Mutating a nanobody against a ChsH2 OB-fold domain protein

The surface this nanobody covers is a stretch of beta strands bordered by loops and a bit of helix, on a bacterial ChsH2 C-terminal OB-fold domain-containing protein. The strands offer aliphatic side chains, a tryptophan and accessible backbone, while the loops add prolines and polar groups.

Target sequence: MENMANKVARIPNLVDWSTGEVRLMSAKCNSCGTYFFPREHYQHRPGCSREGVENVLLPHKGKLASYTIQYYPCPAPFKTEKKITPYGIGLVEFEDEKIQVAGIITDTDLKSLKMGMEMETTILEMFTNEEKQQVVTWAFKAVK

Starting nanobody: EVQLVESGGGLVQAGGSLRLSCVASGIDLEFSYLAWYRQPPGNERDWVATILLVFTQYADSVKGRFTVSRDNAKNTLYLQMNSLEPEDTATYYCWDFYDNIWGQGTLVTVSS

Co-folded model of the target and the binder:
Amino acid sequence: MENMANKVARIPNLVDWSTGEVRLMSAKCNSCGTYFFPREHYQHRPGCSREGVENVLLPHKGKLASYTIQYYPCPAPFKTEKKITPYGIGLVEFEDEKIQVAGIITDTDLKSLKMGMEMETTILEMFTNEEKQQVVTWAFKAVK
Amino acid sequence: EVQLVESGGGLVQAGGSLRLSCVASGIDLEFSYLAWYRQPPGNERDWVATILLVFTQYADSVKGRFTVSRDNAKNTLYLQMNSLEPEDTATYYCWDFYDNIWGQGTLVTVSS
């Protein structure tokens, strides 16, 4: 059984699981309607201002726009586990928001990957810290 | 122990080019999730570009002018900046998302 109460995000405010589903925290510019992930990726454009940028959770699911299979071990700080190689890295598109987010593909039969398939947002353990908490980052997995 | 050190900043005239370097030690940059950020004087840090394996993304303000790349043999991340404008004046930082490690930054000043 996974202990969600003992997990901490590697980078604060990038992934949210408070609503029961894992979702990425993006930002939206209310002037031009452009979405950004992470929210720190927002940009100044002519006619847009930082006051008009709000935090918005992305949908739980998106579509696989592109992927590759990595055969080398995951880099630091991924320390534990034998979920080492091979693994996927994908670019997941959120169609209504018109953005693509890169991330590790986990918990998925890599031979089943195909562009356009539905993906859901999840979390992936990177390592266990000195406080015995699981340090996590976002990832994607195929919808069953 | 992971360290990132930026270099290559300096004074350049508008329209000019500059290449920034970020040299890593303690990690293998080829498989790292890496980004460039910049902090204009008196402002917050803004995202510039991200690279993860073959996937690259750019802020709209630099798209077509800046290119992020990596030299795996030198364990170095690059930011090629072309067609520089005074608005590009900032301290530029590289960042390793997975290790959550920032470099100390390198100052770029673009004069009119």
């Amino acid at each position: 059984m996974e202990n969600m109460a003992n997990k901490v995000a590697r980078i604060p405010n990038l992934v949210d699981w408070s609503t029961g589903e894992v979702r990425l925290m993006s930002a939206k510019c209310n002037s031009c309607g452009t979405y950004f992930f992470p929210r720190e990726h927002y940009q100044h454009r002519p006619g847009c201002s930082r006051e008009g940028v709000e935090n918005v959770l992305l949908p739980h699911k998106g579509k696989l726009a592109s992927y590759t299979i990595q055969y080398y071990p995951c880099p630091a700080p991924f320390k534990t586990e034998k979920k080492i190689t091979p693994y996927g890295i994908g670019l997941v598109e959120f169609e209504d928001e018109k953005i693509q987010v890169a991330g590790i593909i986990t918990d998925t039969d890599l031979k089943s990957l195909k562009m356009g398939m539905e993906m859901e947002t999840t979390i992936l353990e990177m390592f266990t810290n000195e406080e015995k908490q699981q340090v996590v980052t976002w990832a994607f997995k195929a919808v069953k | 122990e992971v360290q990132l050190v930026e270099s290559g900043g300096g004074l350049v005239q508008a329209g000019g080019s500059l290449r920034l370097s970020c040299v890593a030690s303690g990690i293998d940059l080829e498989f790292s999730y890496l980004a460039w950020y910049r902090q204009p004087p008196g402002n917050e840090r803004d995202w510039v570009a991200t690279i993860l394996l073959v996937f690259t993304q750019y802020a709209d303000s630099v798209k077509g002018r800046f290119t992020v790349s990596r030299d795996n043999a030198k364990n170095t991340l690059y930011l090629q900046m072309n067609s520089l404008e005074p608005e590009d004046t900032a301290t530029y930082y590289c960042w390793d998302f997975y290790d959550n490690i920032w470099g100390q930054g390198t100052l770029v000043t673009v004069s009119s």

Numbering is sequential along each chain, with no antibody scheme. At the outset, the binder's CDR1 lies against target Gln70, Tyr72, Pro75 and Trp138, and CDR2 covers the strands around Ile89. CDR3 reaches from target Arg10 and Ile11 to Pro77 and Phe78, and the framework meets His41, Gln43 and Arg50.

All structures and binding changes here are computed, reflecting how a model judges each variant's interface, and none is measured. Each variant is compared with the parent sequence, the best so far, and only an improvement is carried forward.

As a result of mutating tyrosine 33 to arginine in CDR1, much of the predicted affinity is lost. The tyrosine packs on target Trp138, whereas the arginine variant cannot be placed on the target with any confidence. A flexible, charged side chain is probably a poor substitute for a ring beside the indole.

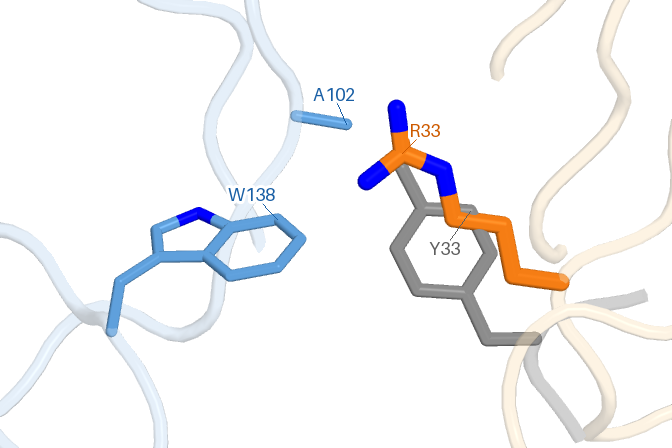
Tyrosine 33 to arginine near target Ala102 and Trp138, with the old side chain gray, the new one orange and target residues blue. Here and below, any dashes link polar atoms that lie close in one sampled model; only those that persist from model to model count as bonds in the text.

Next comes phenylalanine 55 to serine in CDR2, and modelled binding is greatly diminished. The ring lies across target Ser66, Tyr67, Ile89 and Leu91; with serine, the model finds no reliable arrangement of the complex. I infer that this patch needs a broad nonpolar cover, which a small hydroxyl side chain cannot supply.

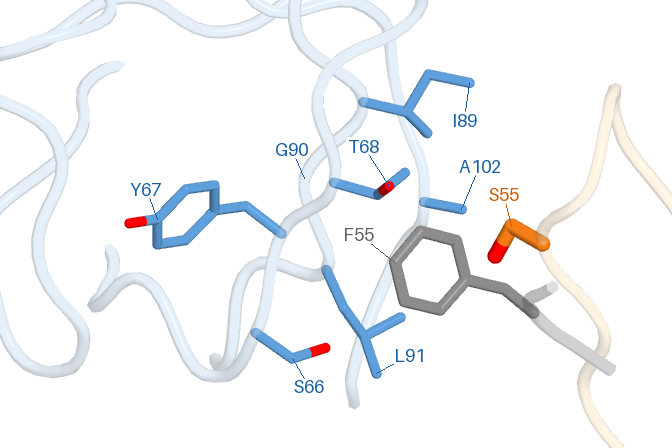
Phenylalanine 55 to serine, with target Ser66, Tyr67, Ile89 and Leu91.

Changing aspartate 99 to asparagine in CDR3 tightens the predicted hold. The aspartate packs on target Pro77 and hydrogen bonds through its backbone to Arg10, while the asparagine bonds to the backbone of Ala76. An amide can donate to a backbone carbonyl as a carboxylate cannot, which may explain the gain. This variant becomes the parent sequence.

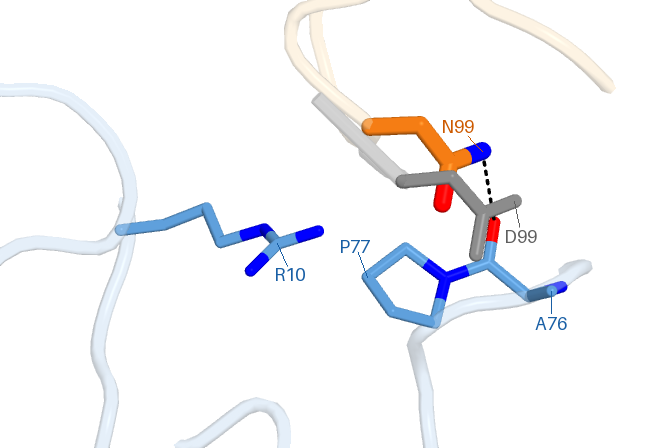
Aspartate 99 to asparagine, with target Arg10, Ala76 and Pro77.

When glutamine 57 to asparagine is applied in CDR2, contact with the target should weaken sharply. The glutamine packs on target Leu91 and hydrogen bonds to the backbone of Gln100. Asparagine keeps the amide but is a methylene shorter, so it may fail to reach, though the modelled complex is too uncertain to show this.

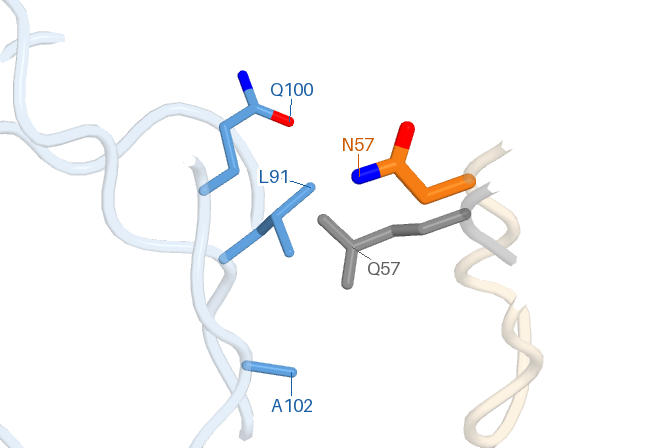
Glutamine 57 to asparagine, with target Leu91, Gln100 and Ala102.

With glutamine 57 mutated to tryptophan, predicted affinity falls steeply. The indole packs on target Leu91 and Ala102, but the bond to Gln100 is gone, and the binder's Tyr33 comes off Trp138. Nonpolar bulk apparently cannot replace that hydrogen bond and may disturb the fit nearby.

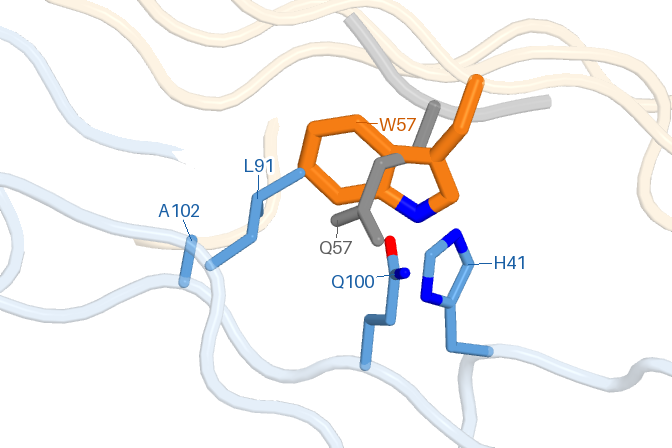
Glutamine 57 to tryptophan, with target His41, Leu91, Gln100 and Ala102.

Here we examine leucine 53 to phenylalanine in CDR2, and computed binding is essentially unaffected. The ring keeps the leucine's contacts with target Gln70 and Ile89 and adds Thr68, while the binder's Leu52 picks up Ala102. There seems to be room for a larger side chain but no reward for it, so leucine stays.

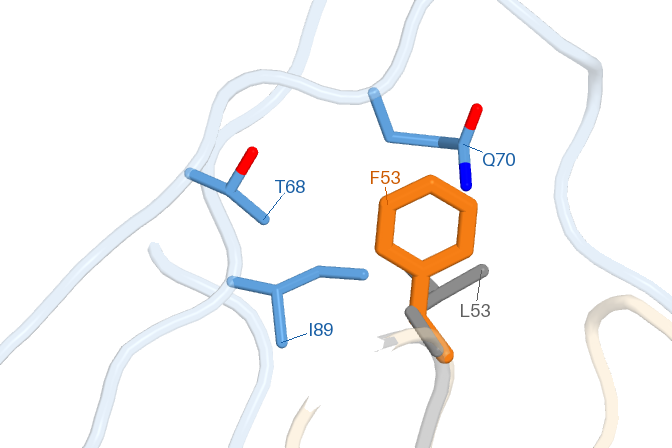
Leucine 53 to phenylalanine, with target Thr68, Gln70 and Ile89.

Changing asparagine 99 to valine loosens the modelled hold. The hydrogen bond to the backbone of target Ala76 disappears, leaving a bond from the valine's own backbone to Arg10. That interaction needs no particular side chain, and valine has no polar group to offer Ala76.

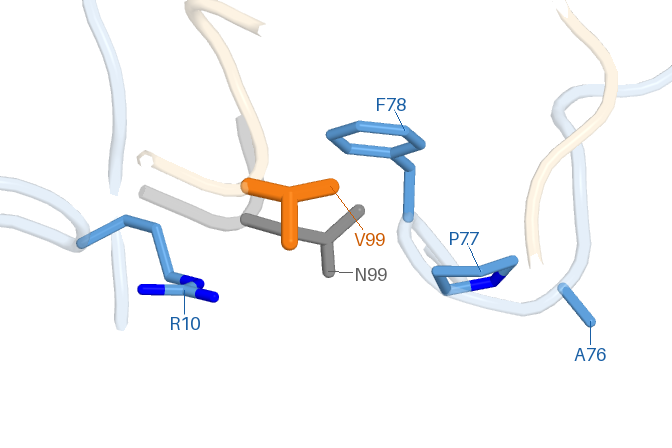
Asparagine 99 to valine, with target Arg10, Ala76, Pro77 and Phe78.

When asparagine 99 is mutated to serine, the interaction should weaken. Serine also makes the backbone bond to target Arg10 and misses Ala76, and the binder's Tyr98 loses its packing on Pro77. Taken with aspartate and valine, this suggests that the position needs a hydrogen bond donor with enough reach.

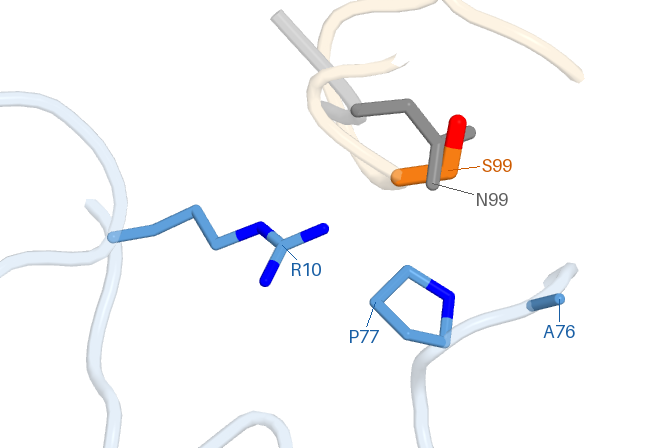
Asparagine 99 to serine, with target Arg10, Ala76 and Pro77.

As a result of mutating tryptophan 95 to phenylalanine in CDR3, predicted affinity is gained. Both rings pack on target Ile11. Elsewhere, the binder's Leu52 gains Ala102 and its Tyr98 trades Pro77 for Pro75. The smaller ring may let the loops settle better, although the contacts give no firm explanation. Phe95 joins Asn99 in the parent sequence.

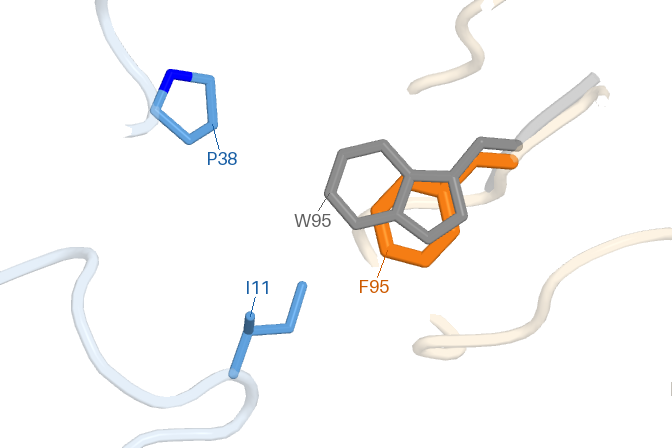
Tryptophan 95 to phenylalanine, with target Ile11 and Pro38.

The next variant takes tyrosine 33 to glutamate, and modelled binding is diminished. In the current parent sequence, the tyrosine packs on target Ala102 and Trp138 and hydrogen bonds to the Ala102 backbone. Glutamate keeps only the Trp138 contact. Since both charges fare poorly here, the site probably prefers a neutral ring with a polar tip.

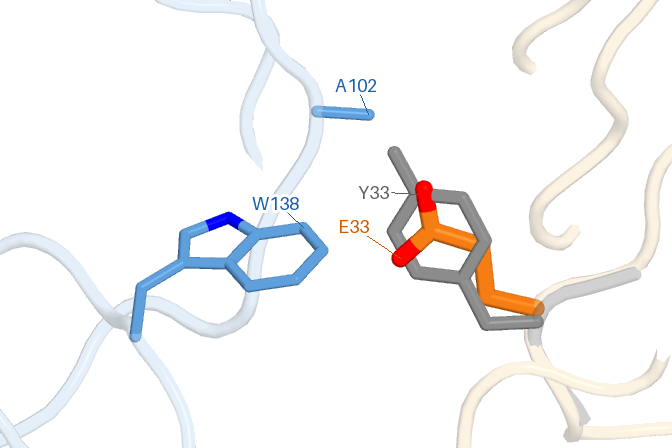
Tyrosine 33 to glutamate, with target Ala102 and Trp138.

Changing leucine 53 to asparagine makes the predicted hold tighter. The asparagine stays on target Ile89 but gives up Gln70, and the framework contacts rearrange. The binder's Glu44 now packs on Arg50, its Asp46 bonds to the Tyr42 backbone, and its Trp47 gains Pro38 while losing Gln43. Binder Tyr37 lets go of His41. Nothing at position 53 itself explains the gain, which may come from this reseating. Asn53 is carried forward.

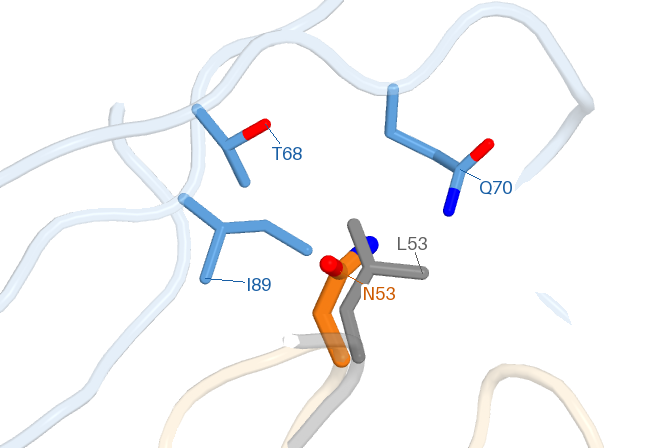
Leucine 53 to asparagine, with target Thr68, Gln70 and Ile89.

When phenylalanine 95 to histidine is applied, binding should weaken greatly. The smaller, more polar ring only grazes target Ile11. The binder's Tyr33 and Asp46 lose their bonds to the target backbone, and its Trp47 leaves Pro38. Binder Tyr37 returns to His41 and Asp46 forms a salt bridge with Arg50, evidently without compensating. Nonpolar packing on Ile11 may help position the whole nanobody.

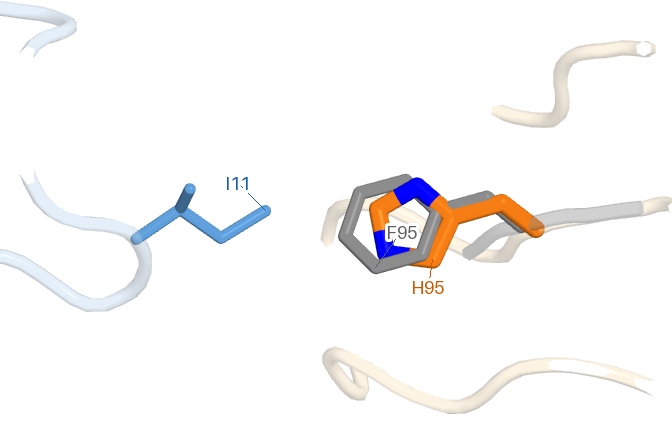
Phenylalanine 95 to histidine, with target Ile11.

With glutamine 57 mutated to lysine, some predicted affinity is lost. The lysine merely brushes target Gln43, Ile99 and Gln100, and the hydrogen bond to Gln100 is absent. The binder's Tyr33 loses its bond to Ala102 and its Glu44 loses the Arg50 salt bridge, while Tyr37 and Trp47 regain His41 and Gln43, respectively. Alongside asparagine and tryptophan, this points to a need for both glutamine's length and its neutral amide.

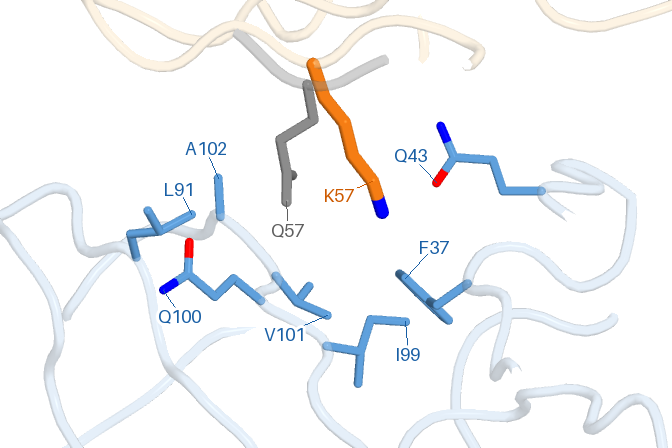
Glutamine 57 to lysine, with target Gln43, Leu91, Ile99 and Gln100.

Turning to phenylalanine 31 to glycine in CDR1, we find computed binding about unchanged. The ring packs on target Gln70, Tyr72 and Pro75, whereas glycine only skims Gln70, Pro75 and Tyr87. Other binder residues may make up the difference, as Glu30 reaches Tyr72, Asn53 reaches Thr68 and Tyr98 reaches Ile104. Phenylalanine stays, but it looks dispensable despite its contacts.

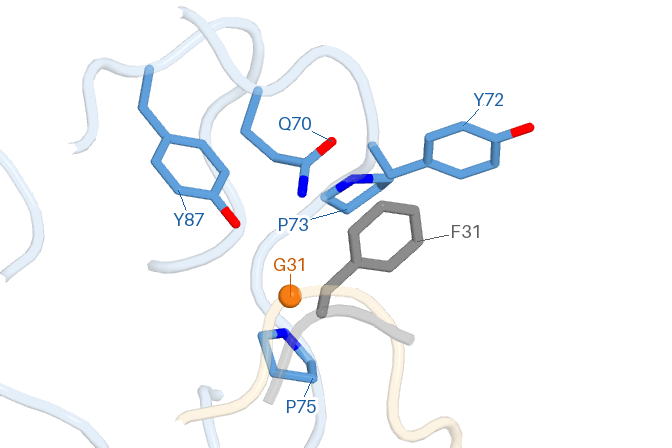
Phenylalanine 31 to glycine, with target Gln70, Tyr72, Pro75 and Tyr87.

Changing leucine 52 to isoleucine in CDR2 leaves the modelled hold neither tighter nor looser. Leucine packs on target Ile89, Ala102 and Gly103. Its beta-branched isomer keeps only Ile89, while the binder's Asn53 gains Thr68. A snug fit over Ala102 and Gly103 therefore seems optional at this position.

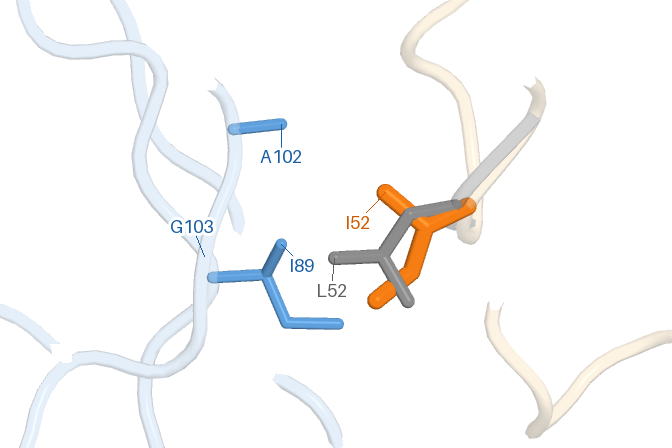
Leucine 52 to isoleucine, with target Ile89, Ala102 and Gly103.

When phenylalanine 95 is mutated to alanine, contact with the target should weaken severely. The methyl group makes no consistent contact, so the packing on target Ile11 is gone. As with histidine, the binder's Tyr33 and Asp46 lose their bonds to the target backbone and its Trp47 leaves Pro38. New framework contacts with His41 and Arg50 do not offset this, which supports the need for a sizeable hydrophobic group at 95.

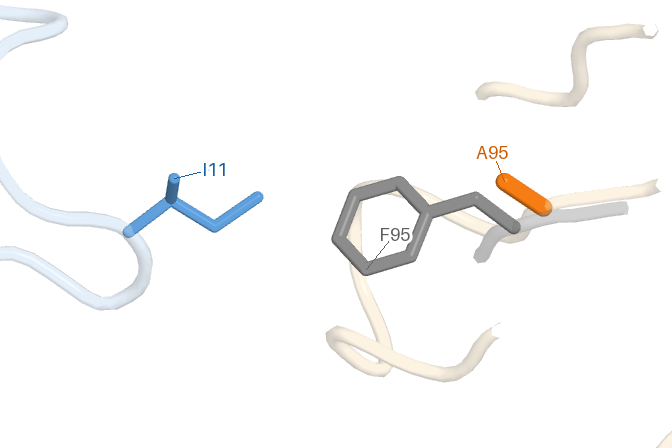
Phenylalanine 95 to alanine, with target Ile11.

As a result of mutating leucine 52 to phenylalanine, predicted affinity is neither gained nor lost to any real degree. The ring keeps target Ile89, Ala102 and Gly103 and extends to Ile104, and the binder's Ser61 meets His44. The site appears to accept hydrophobic side chains of different shapes, and leucine remains.

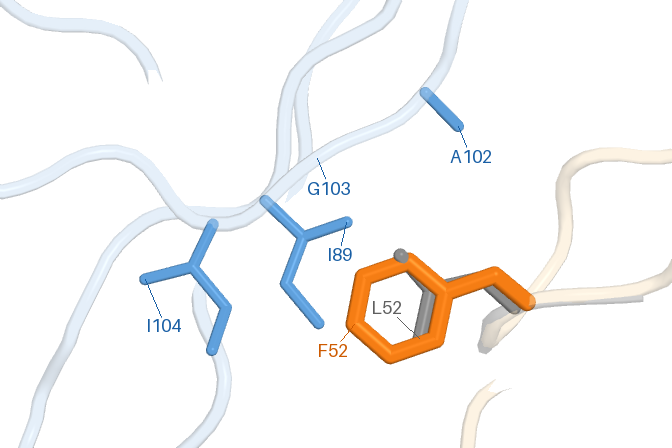
Leucine 52 to phenylalanine, with target Ile89, Ala102, Gly103 and Ile104.

The best design overall combines aspartate 99 to asparagine, tryptophan 95 to phenylalanine and leucine 53 to asparagine. Its predicted binding is far better than that of the starting nanobody, and its interface is modelled with confidence.

Final sequence: EVQLVESGGGLVQAGGSLRLSCVASGIDLEFSYLAWYRQPPGNERDWVATILNVFTQYADSVKGRFTVSRDNAKNTLYLQMNSLEPEDTATYYCFDFYNNIWGQGTLVTVSS

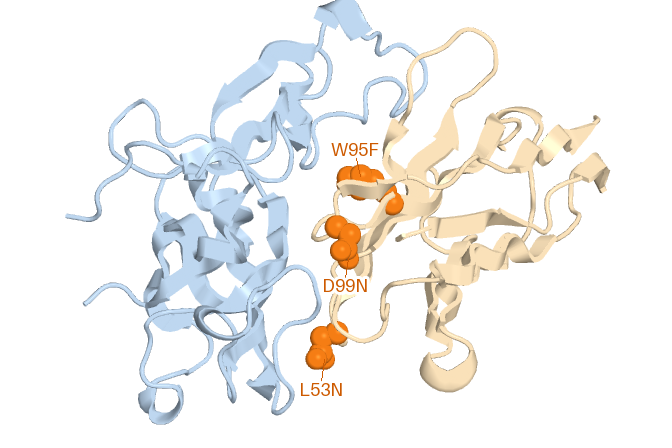
The whole final complex, with the target pale blue, the binder pale orange and side chains that differ from the start as orange spheres.

The predictions favor a binder that covers this target's nonpolar patches with rings and meets its backbone with neutral polar groups. The key rings are the binder's Phe55 over the strands around Ile89 and Leu91, Phe95 against Ile11, and Tyr33 between Trp138 and Ala102. The favored amides are the binder's Gln57, reaching the backbone of target Gln100, and Asn99, reaching that of Ala76. Asparagine is also preferred at 53, for less clear reasons. Binder Phe97, Tyr98, Asn100 and the framework complete the modelled interface, but no variant tests them.

The predictions argue against charge at binder position 33, a small polar residue at 55, and a small or polar one at 95, where tryptophan is also less good than phenylalanine. They disfavor shorter, bulkier or charged replacements at 57, and side chains at 99 that cannot bond to Ala76. Position 31 can spare its ring and 52 tolerates varied hydrophobic shapes, but extra packing at 52 or 53 brings no expected gain.